Sequence variants of a minibinder against the bovine urokinase plasminogen activator surface receptor

A protein surface built largely of β-strands poses a mixed chemical problem. Its exposed backbone groups and charged side chains need partners once water is displaced, while the nonpolar side chains lying among them favor burial. The site examined here was such a surface, on a UPAR/Ly6 domain of the urokinase plasminogen activator surface receptor from Bos taurus.

Target sequence: LRCLQCENTTSCSVEECTPGQDLCRTTVLSVWEGGNEMNVVRKGCTHPDKTNRSMSYRAADQIITLSETVCRSDLCNKPNPGRDATVSRNRY

Starting 80-residue minibinder: GYEPEDEEKLFRIIKKNTEGLREVEVDVEVEKEGGKIKRVFVRMTVPYPEDKEDARQALRDIKEDILKEFKDIEEVEVEQ

Structure prediction before any mutation:
């Protein structure tokens, strides 16, 4: 299986996954703090027992969300399907 | 106070304890006093009814790990 490997939105390469890593992932971290928003996107290979999931953290003036999506086909975590790299959530 | 690792610690705890659960959503609310976490409220949305027992155990484990990680904490509440 081949996946995009990204440490940030603009630095991506193709990775051949090692045995035991049979899914592609995209992780989006969104930070809202003091009226500012920052998004960080990571992509890579992951283990086959991973599923989509999401988490949020809320404190006074800070909201942080983490969304993880997985897919099972070659190079399925391409940038264009994740234009904003954000996974749709029922709770947004 | 700047506390750059509090949310990372919480996400790590949640991520560790939800590895066997499918498509869960976990929402954490935190109350701080003097820059220290005092109360944490965790709600988990579990979309597959057959996962509810495992989710209940995961929530107990999350509560235990939060209590160990944040020594000044006064209350941790978890719910499904």

All structures and effects on binding described here were computational predictions, to be taken as plausible estimates, and none was measured. In the starting model, the binder's first strand paired with the backbone of target Ser54, Ser56 and Arg58, and its first helix lay across target Met55, Tyr57, Ile64 and Leu66. Each round mutated the current lead, meaning the best design up to that point.

Round 1 introduced T18I/T45K/K68E. All told, this variant was predicted to bind the target far more weakly than the starting design. Binder Thr18, in the first helix, had hydrogen-bonded to target Arg53, whereas Thr45 in the second strand and Lys68 in the second helix had made no lasting target contact. The variant could not be placed reliably on the target, so the loss could not be traced to a particular contact or mutation.

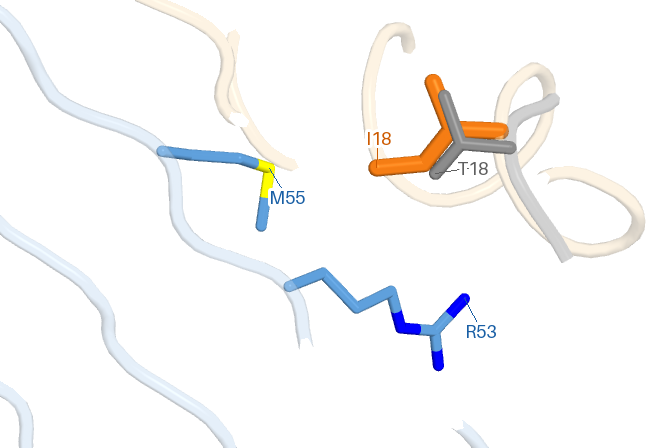
T18I is shown near target Arg53 and Met55, with the old side chain in gray, the new one in orange and target residues in blue. Throughout, dashed lines are the polar contacts of just the one model drawn; a bond that most other predictions lack is treated as absent in the text.

Round 2 tested E7Q/F11Y/V30M. Versus the current lead, it was computed to bind far worse. In the binder's first helix, Glu7 had rested on target Tyr57 and Ile64, and Phe11 on Met55, Ser56, Tyr57, Ile64 and Leu66. Binder Val30, in the first strand, had touched target Tyr57 and paired with the Arg58 backbone. All three mutations thus surrounded one target tyrosine, but no dependable arrangement of the complex emerged to show which was harmful.

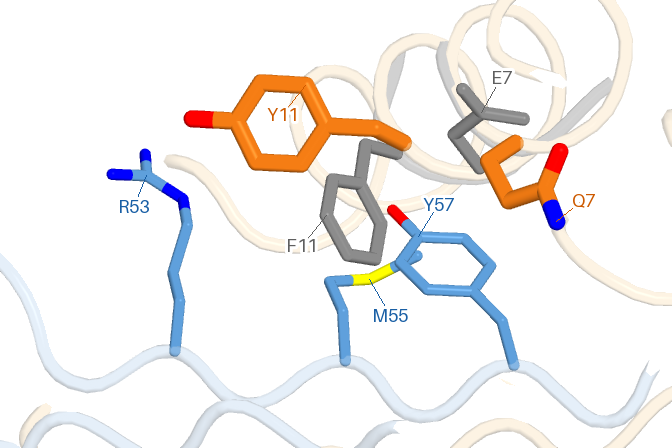
F11Y and E7Q are shown with target Arg53, Met55 and Tyr57, the old binder overlaid on the new pose.

In round 3, with V30R in place, the modelled binder appeared to roughly match the current lead, which was retained. Arg30 gave up valine's contacts with target Tyr57 and Arg58 and only grazed Ala60. The binder shifted, its Glu7 and Leu10 leaving target Tyr57 while its Ile14 reached that ring and its Lys15 reached target Leu66. The new contacts may have offset those lost.

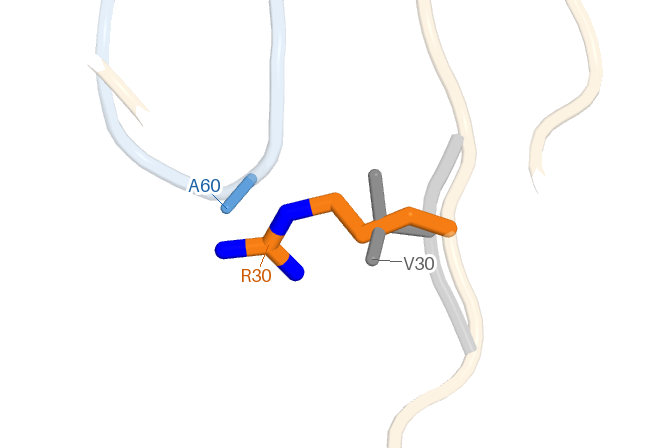
V30R is shown with target Ala60, the old binder overlaid on the new pose.

In round 4, E3L boosted predicted binding, and the variant became the current lead. Glu3, in the binder's N-terminal loop, had lacked a stable partner, whereas Leu3 settled against target Leu29 and Ile64. Nearby, binder Tyr2 came onto target Met38 and Val40, and binder Glu7 gained a hydrogen bond to target Tyr57. Removing a charge probably helped this end of the binder approach a nonpolar patch, apart from any packing by leucine itself.

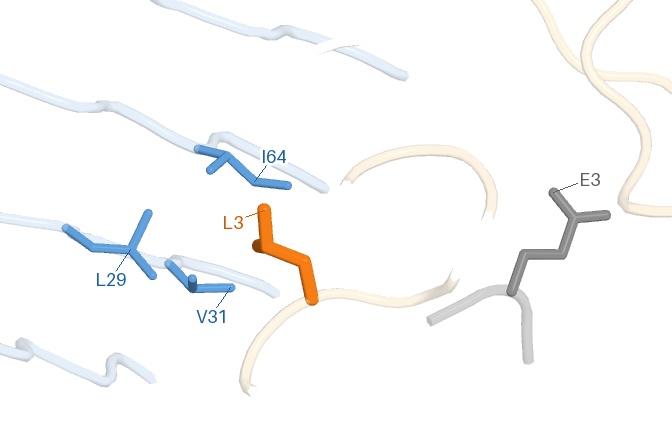
E3L is shown with target Leu29, Val31 and Ile64, the old binder overlaid on the new pose.

Round 5 applied F11Y alone. Against the current lead, it was expected to lose on binding by a wide margin. Binder Phe11 had contacted target Met55, Tyr57, Ile64 and Leu66, but Tyr11 kept only Met55 and Leu66, and the hydrogen bond from binder Glu7 to target Tyr57 disappeared. Tyrosine adds only a hydroxyl, which suggested that this largely nonpolar patch accommodated the extra polar group poorly.

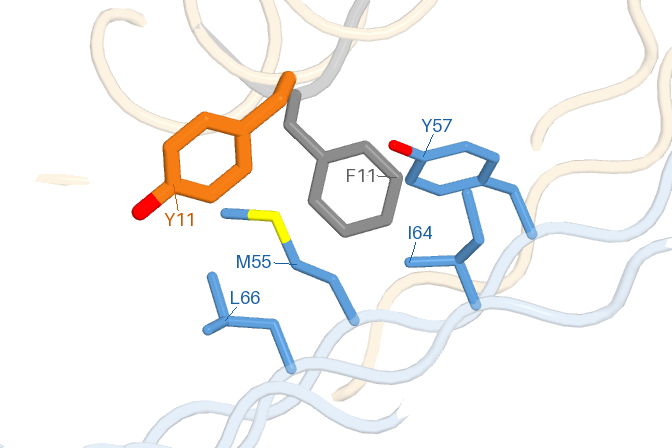
F11Y is shown with target Met55, Tyr57, Ile64 and Leu66.

Round 6 introduced L10M/V24P. Overall, this variant was predicted to bind more strongly, and both mutations were carried forward. Met10, in the first helix, lay against target Tyr57 as leucine had. Pro24, in the loop before the first strand, preserved valine's backbone hydrogen bond with target Ser54 and added packing against Arg53. Proline restricts the backbone and may have steadied the entry to the paired strand, although the effects of the two mutations were not separated.

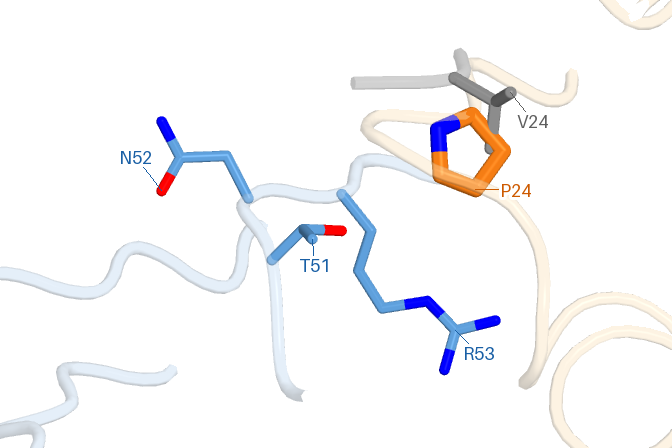
V24P is shown with target Thr51, Asn52 and Arg53.

Round 7 tested L3T. Compared with the current lead, it was computed to bind about equally well and was not adopted. Thr3 lost leucine's packing against target Leu29 and Ile64 and found no regular partner, while binder Tyr2 gained contact with target Val31. The tie suggested that the benefit in round 4 owed more to removing glutamate than to adding leucine.

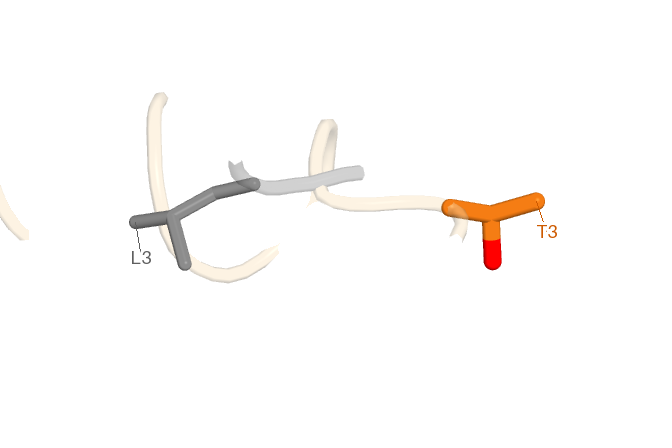
L3T is shown with the old binder overlaid on the new pose and no target residue near enough to draw.

In round 8, with T18Y/E19M/P24E in place, the modelled binder appeared to underperform the current lead. Tyr18 leaned on target Arg53 without threonine's hydrogen bond, and Met19, in the following loop, lost glutamate's salt bridge to target Lys50. Glu24 retained proline's contacts and added a salt bridge to target Arg53. That new ion pair was evidently not enough to offset the other changes, which may have included a looser loop.

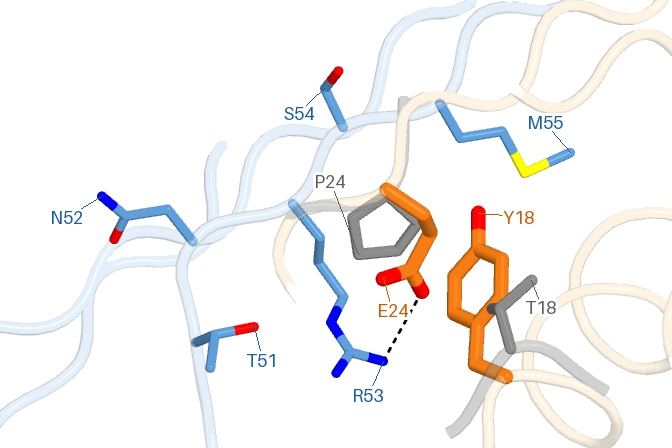
P24E and T18Y are shown with target Thr51, Asn52, Arg53, Ser54 and Met55.

In round 9, F11Y/E25N reduced predicted binding. This time Tyr11 kept all of phenylalanine's packing partners and hydrogen-bonded to the backbone of target Ile64. Asn25, in the first strand, hydrogen-bonded to target Ser54, which glutamate had scarcely reached, while binder Glu23 lost its backbone pairing with target Asn52. A new hydrogen bond must repay the cost of stripping water from its partners, and these may not have done so.

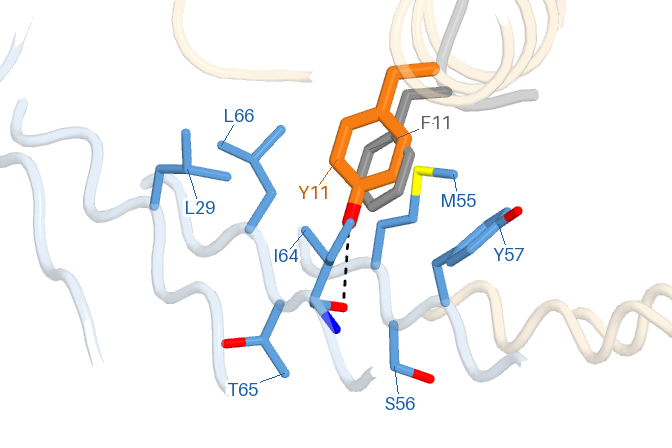
F11Y is shown among target residues including Leu29, Met55, Tyr57, Ile64 and Leu66.

Round 10 applied P24V/V26I/E29D. Against the current lead, it was expected to lose on binding. Restoring Val24 removed the packing against target Arg53. In the binder's first strand, Ile26 kept the backbone bonds to target Ser54 and Ser56 and added contact with Met55, while Asp29, like glutamate, only brushed target Arg58. The result was consistent with a preference for Pro24, though the accompanying mutations could also have contributed.

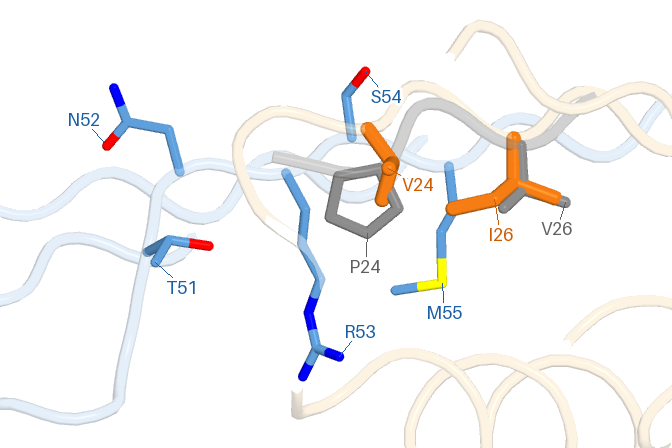
V26I and P24V are shown with target Thr51, Asn52, Arg53, Ser54 and Met55.

Round 11 introduced F11I/L21Y. On balance, this variant was predicted to bind more weakly. Ile11 reached only target Met55, giving up Tyr57, Ile64 and Leu66. Tyr21, in the binder loop, made a backbone hydrogen bond to target Thr51, which leucine had hardly contacted. The smaller, branched isoleucine probably could not cover the patch spanned by a flat phenyl ring, although it was not tested alone.

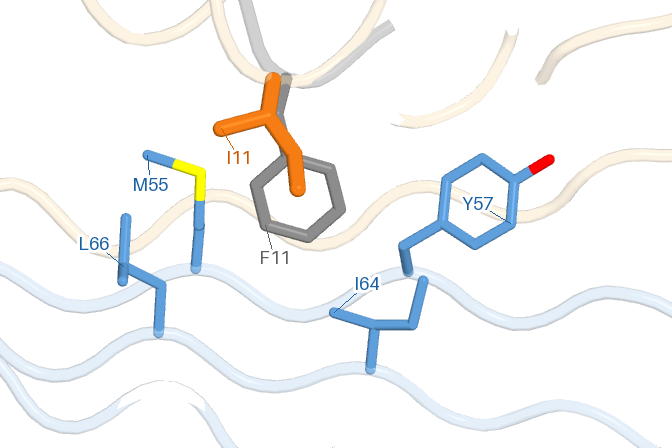
F11I is shown with target Met55, Tyr57, Ile64 and Leu66.

Round 12 tested L3Y. Versus the current lead, it was computed to bind worse. Tyr3 still touched target Leu29 but no longer Ile64, and binder Phe11 lost contact with target Leu66. Since threonine had been tolerated here without any packing, the bulky ring may have done harm by disturbing the fit of the adjoining helix.

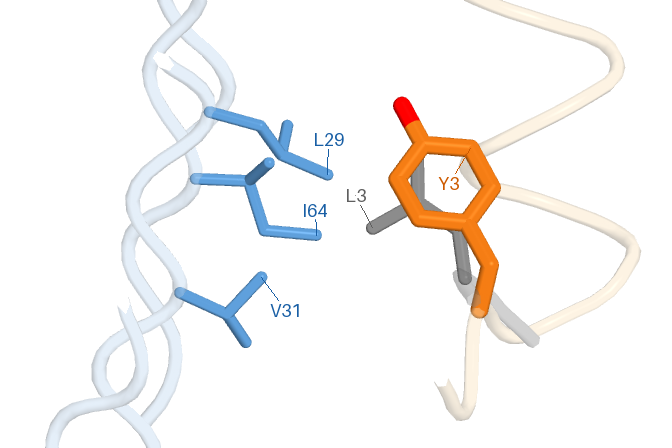
L3Y is shown with target Leu29, Val31 and Ile64.

In round 13, with E23K in place, the modelled binder appeared to fall short of the current lead. This loop residue kept the same backbone hydrogen bonds to target Thr51 and Asn52, so its direct contacts did not explain the decline. Charge was a possible cause, because the mutation replaced an acid with a base along the stretch bearing target Lys50 and Arg53. Binder Lys15 also now sat close to that arginine.

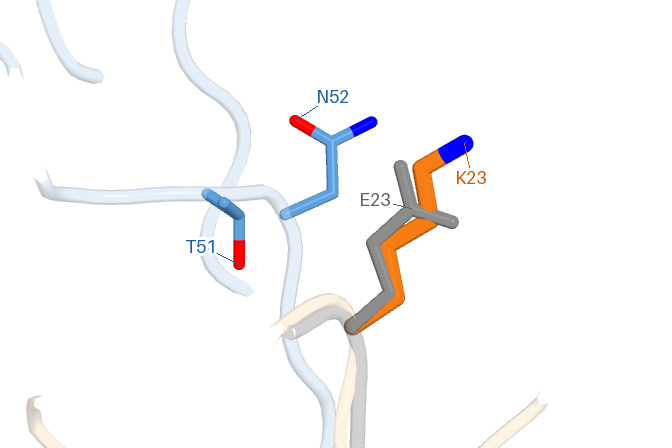
E23K is shown with target Thr51 and Asn52.

In round 14, T18I/L21I/D27N slightly boosted predicted binding, and all three mutations entered the current lead. Ile18 exchanged threonine's hydrogen bond to target Arg53 for packing against Met55. Ile21 remained at the fringe of target Thr51, and Asn27, in the first strand, kept aspartate's hydrogen bond to target Ser56. Further burial of the methionine was a plausible but unisolated source of the gain. T18I had also been present in round 1, so that large loss probably involved its companion mutations or the earlier background.

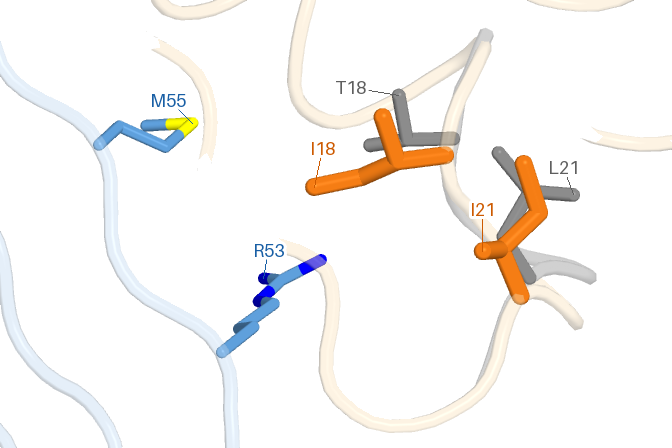
T18I and L21I are shown with target Arg53 and Met55.

Round 15 applied I14L/K15G/E77I. Against the current lead, it was expected to roughly tie on binding and was set aside. In the first helix, Leu14 lay on target Met55 as isoleucine had, while Gly15 traded lysine's contact with Met55 for a backbone hydrogen bond to target Arg53. Binder position 77, in the third strand, had no persistent target contact with either side chain.

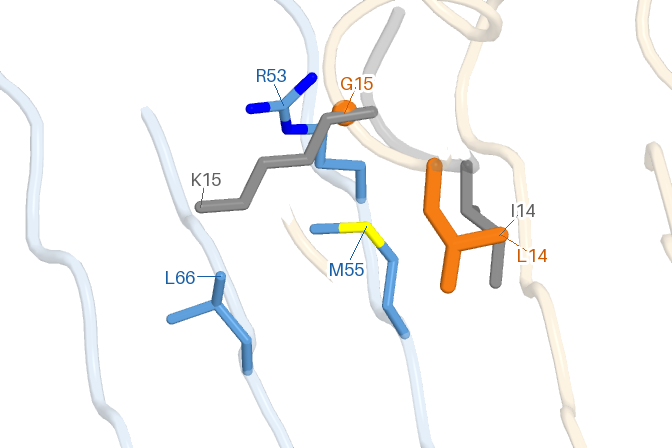
K15G and I14L are shown with target Arg53, Met55 and Leu66.

Round 16 introduced E29D/V30E. All told, this variant was predicted to bind far more weakly. Asp29 still only skimmed target Arg58. Glu30 kept valine's contacts, touched target Ala59 and hydrogen-bonded to Tyr57, while binder Glu7 lost its own bond to that tyrosine and its contact with target Gln62. A partly buried carboxylate competing with Glu7 may have been costly, unlike the arginine of round 3, which had left the ring. E29D appeared only in losing variants, however, and could not be cleared.

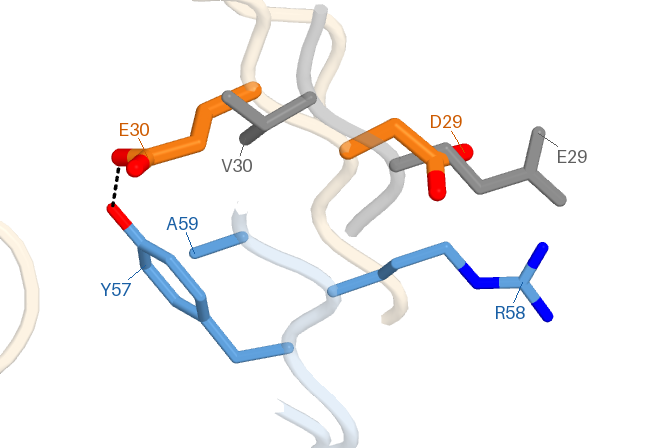
V30E and E29D are shown with target Tyr57, Arg58 and Ala59.

Round 17 tested K15G alone. Relative to the current lead, it was computed to bind about equally well, and lysine was retained. Gly15 again replaced packing against target Met55 with a backbone hydrogen bond to Arg53. The lysine side chain apparently contributed little overall, perhaps because its packing was balanced by repulsion from the target arginine.

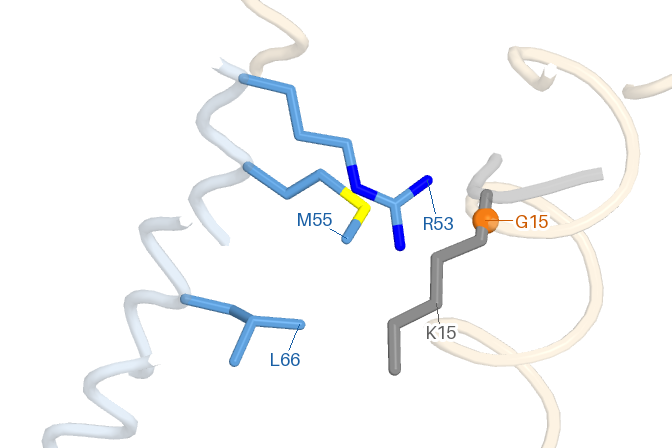
K15G is shown with target Arg53, Met55 and Leu66.

The best design was therefore the round 14 variant, carrying E3L/L10M/T18I/L21I/V24P/D27N. It was predicted to bind far better than the starting design, and its interface was modelled with confidence.

Final sequence: GYLPEDEEKMFRIIKKNIEGIREPEVNVEVEKEGGKIKRVFVRMTVPYPEDKEDARQALRDIKEDILKEFKDIEEVEVEQ

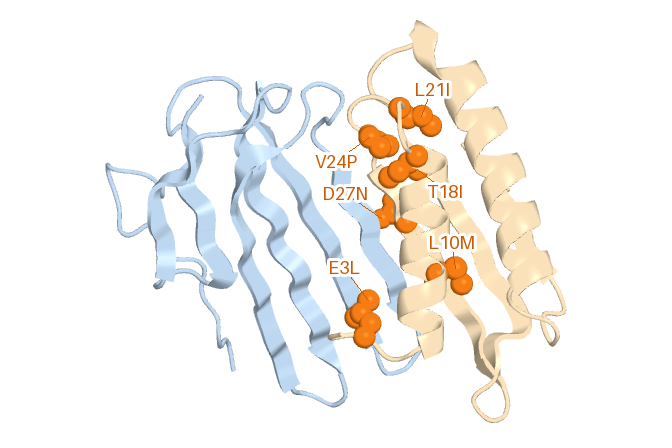
The whole final complex is shown with the target in pale blue, the binder in pale orange and the side chains that differ from the start as orange spheres.

Taken together, the predictions favored a binder that paired with the target backbone while covering the nonpolar surface beside it. Binder Glu23, Pro24, Val26, Val28 and Val30 supplied the backbone hydrogen bonds along target Thr51 to Arg58. On the helix, Phe11 spanned target Met55, Tyr57, Ile64 and Leu66, and every variant that replaced it fared worse. Nonpolar side chains at binder positions 10, 14 and 18 completed the cover over target Tyr57 and Met55. Binder Glu7 hydrogen-bonded to that tyrosine, and binder Tyr2 extended the interface to target Leu29, Met38 and Val40.

The predictions also favored an uncharged residue of modest size at binder position 3 and, less certainly, proline at 24 and acidic residues at 19 and 23 near target Lys50 and Arg53, whereas position 15 tolerated loss of its side chain. They disfavored tyrosine at binder position 11, glutamate or tyrosine at 3 and lysine at 23, as well as isoleucine at 11 and glutamate at 30, although those last two were seen only alongside other mutations.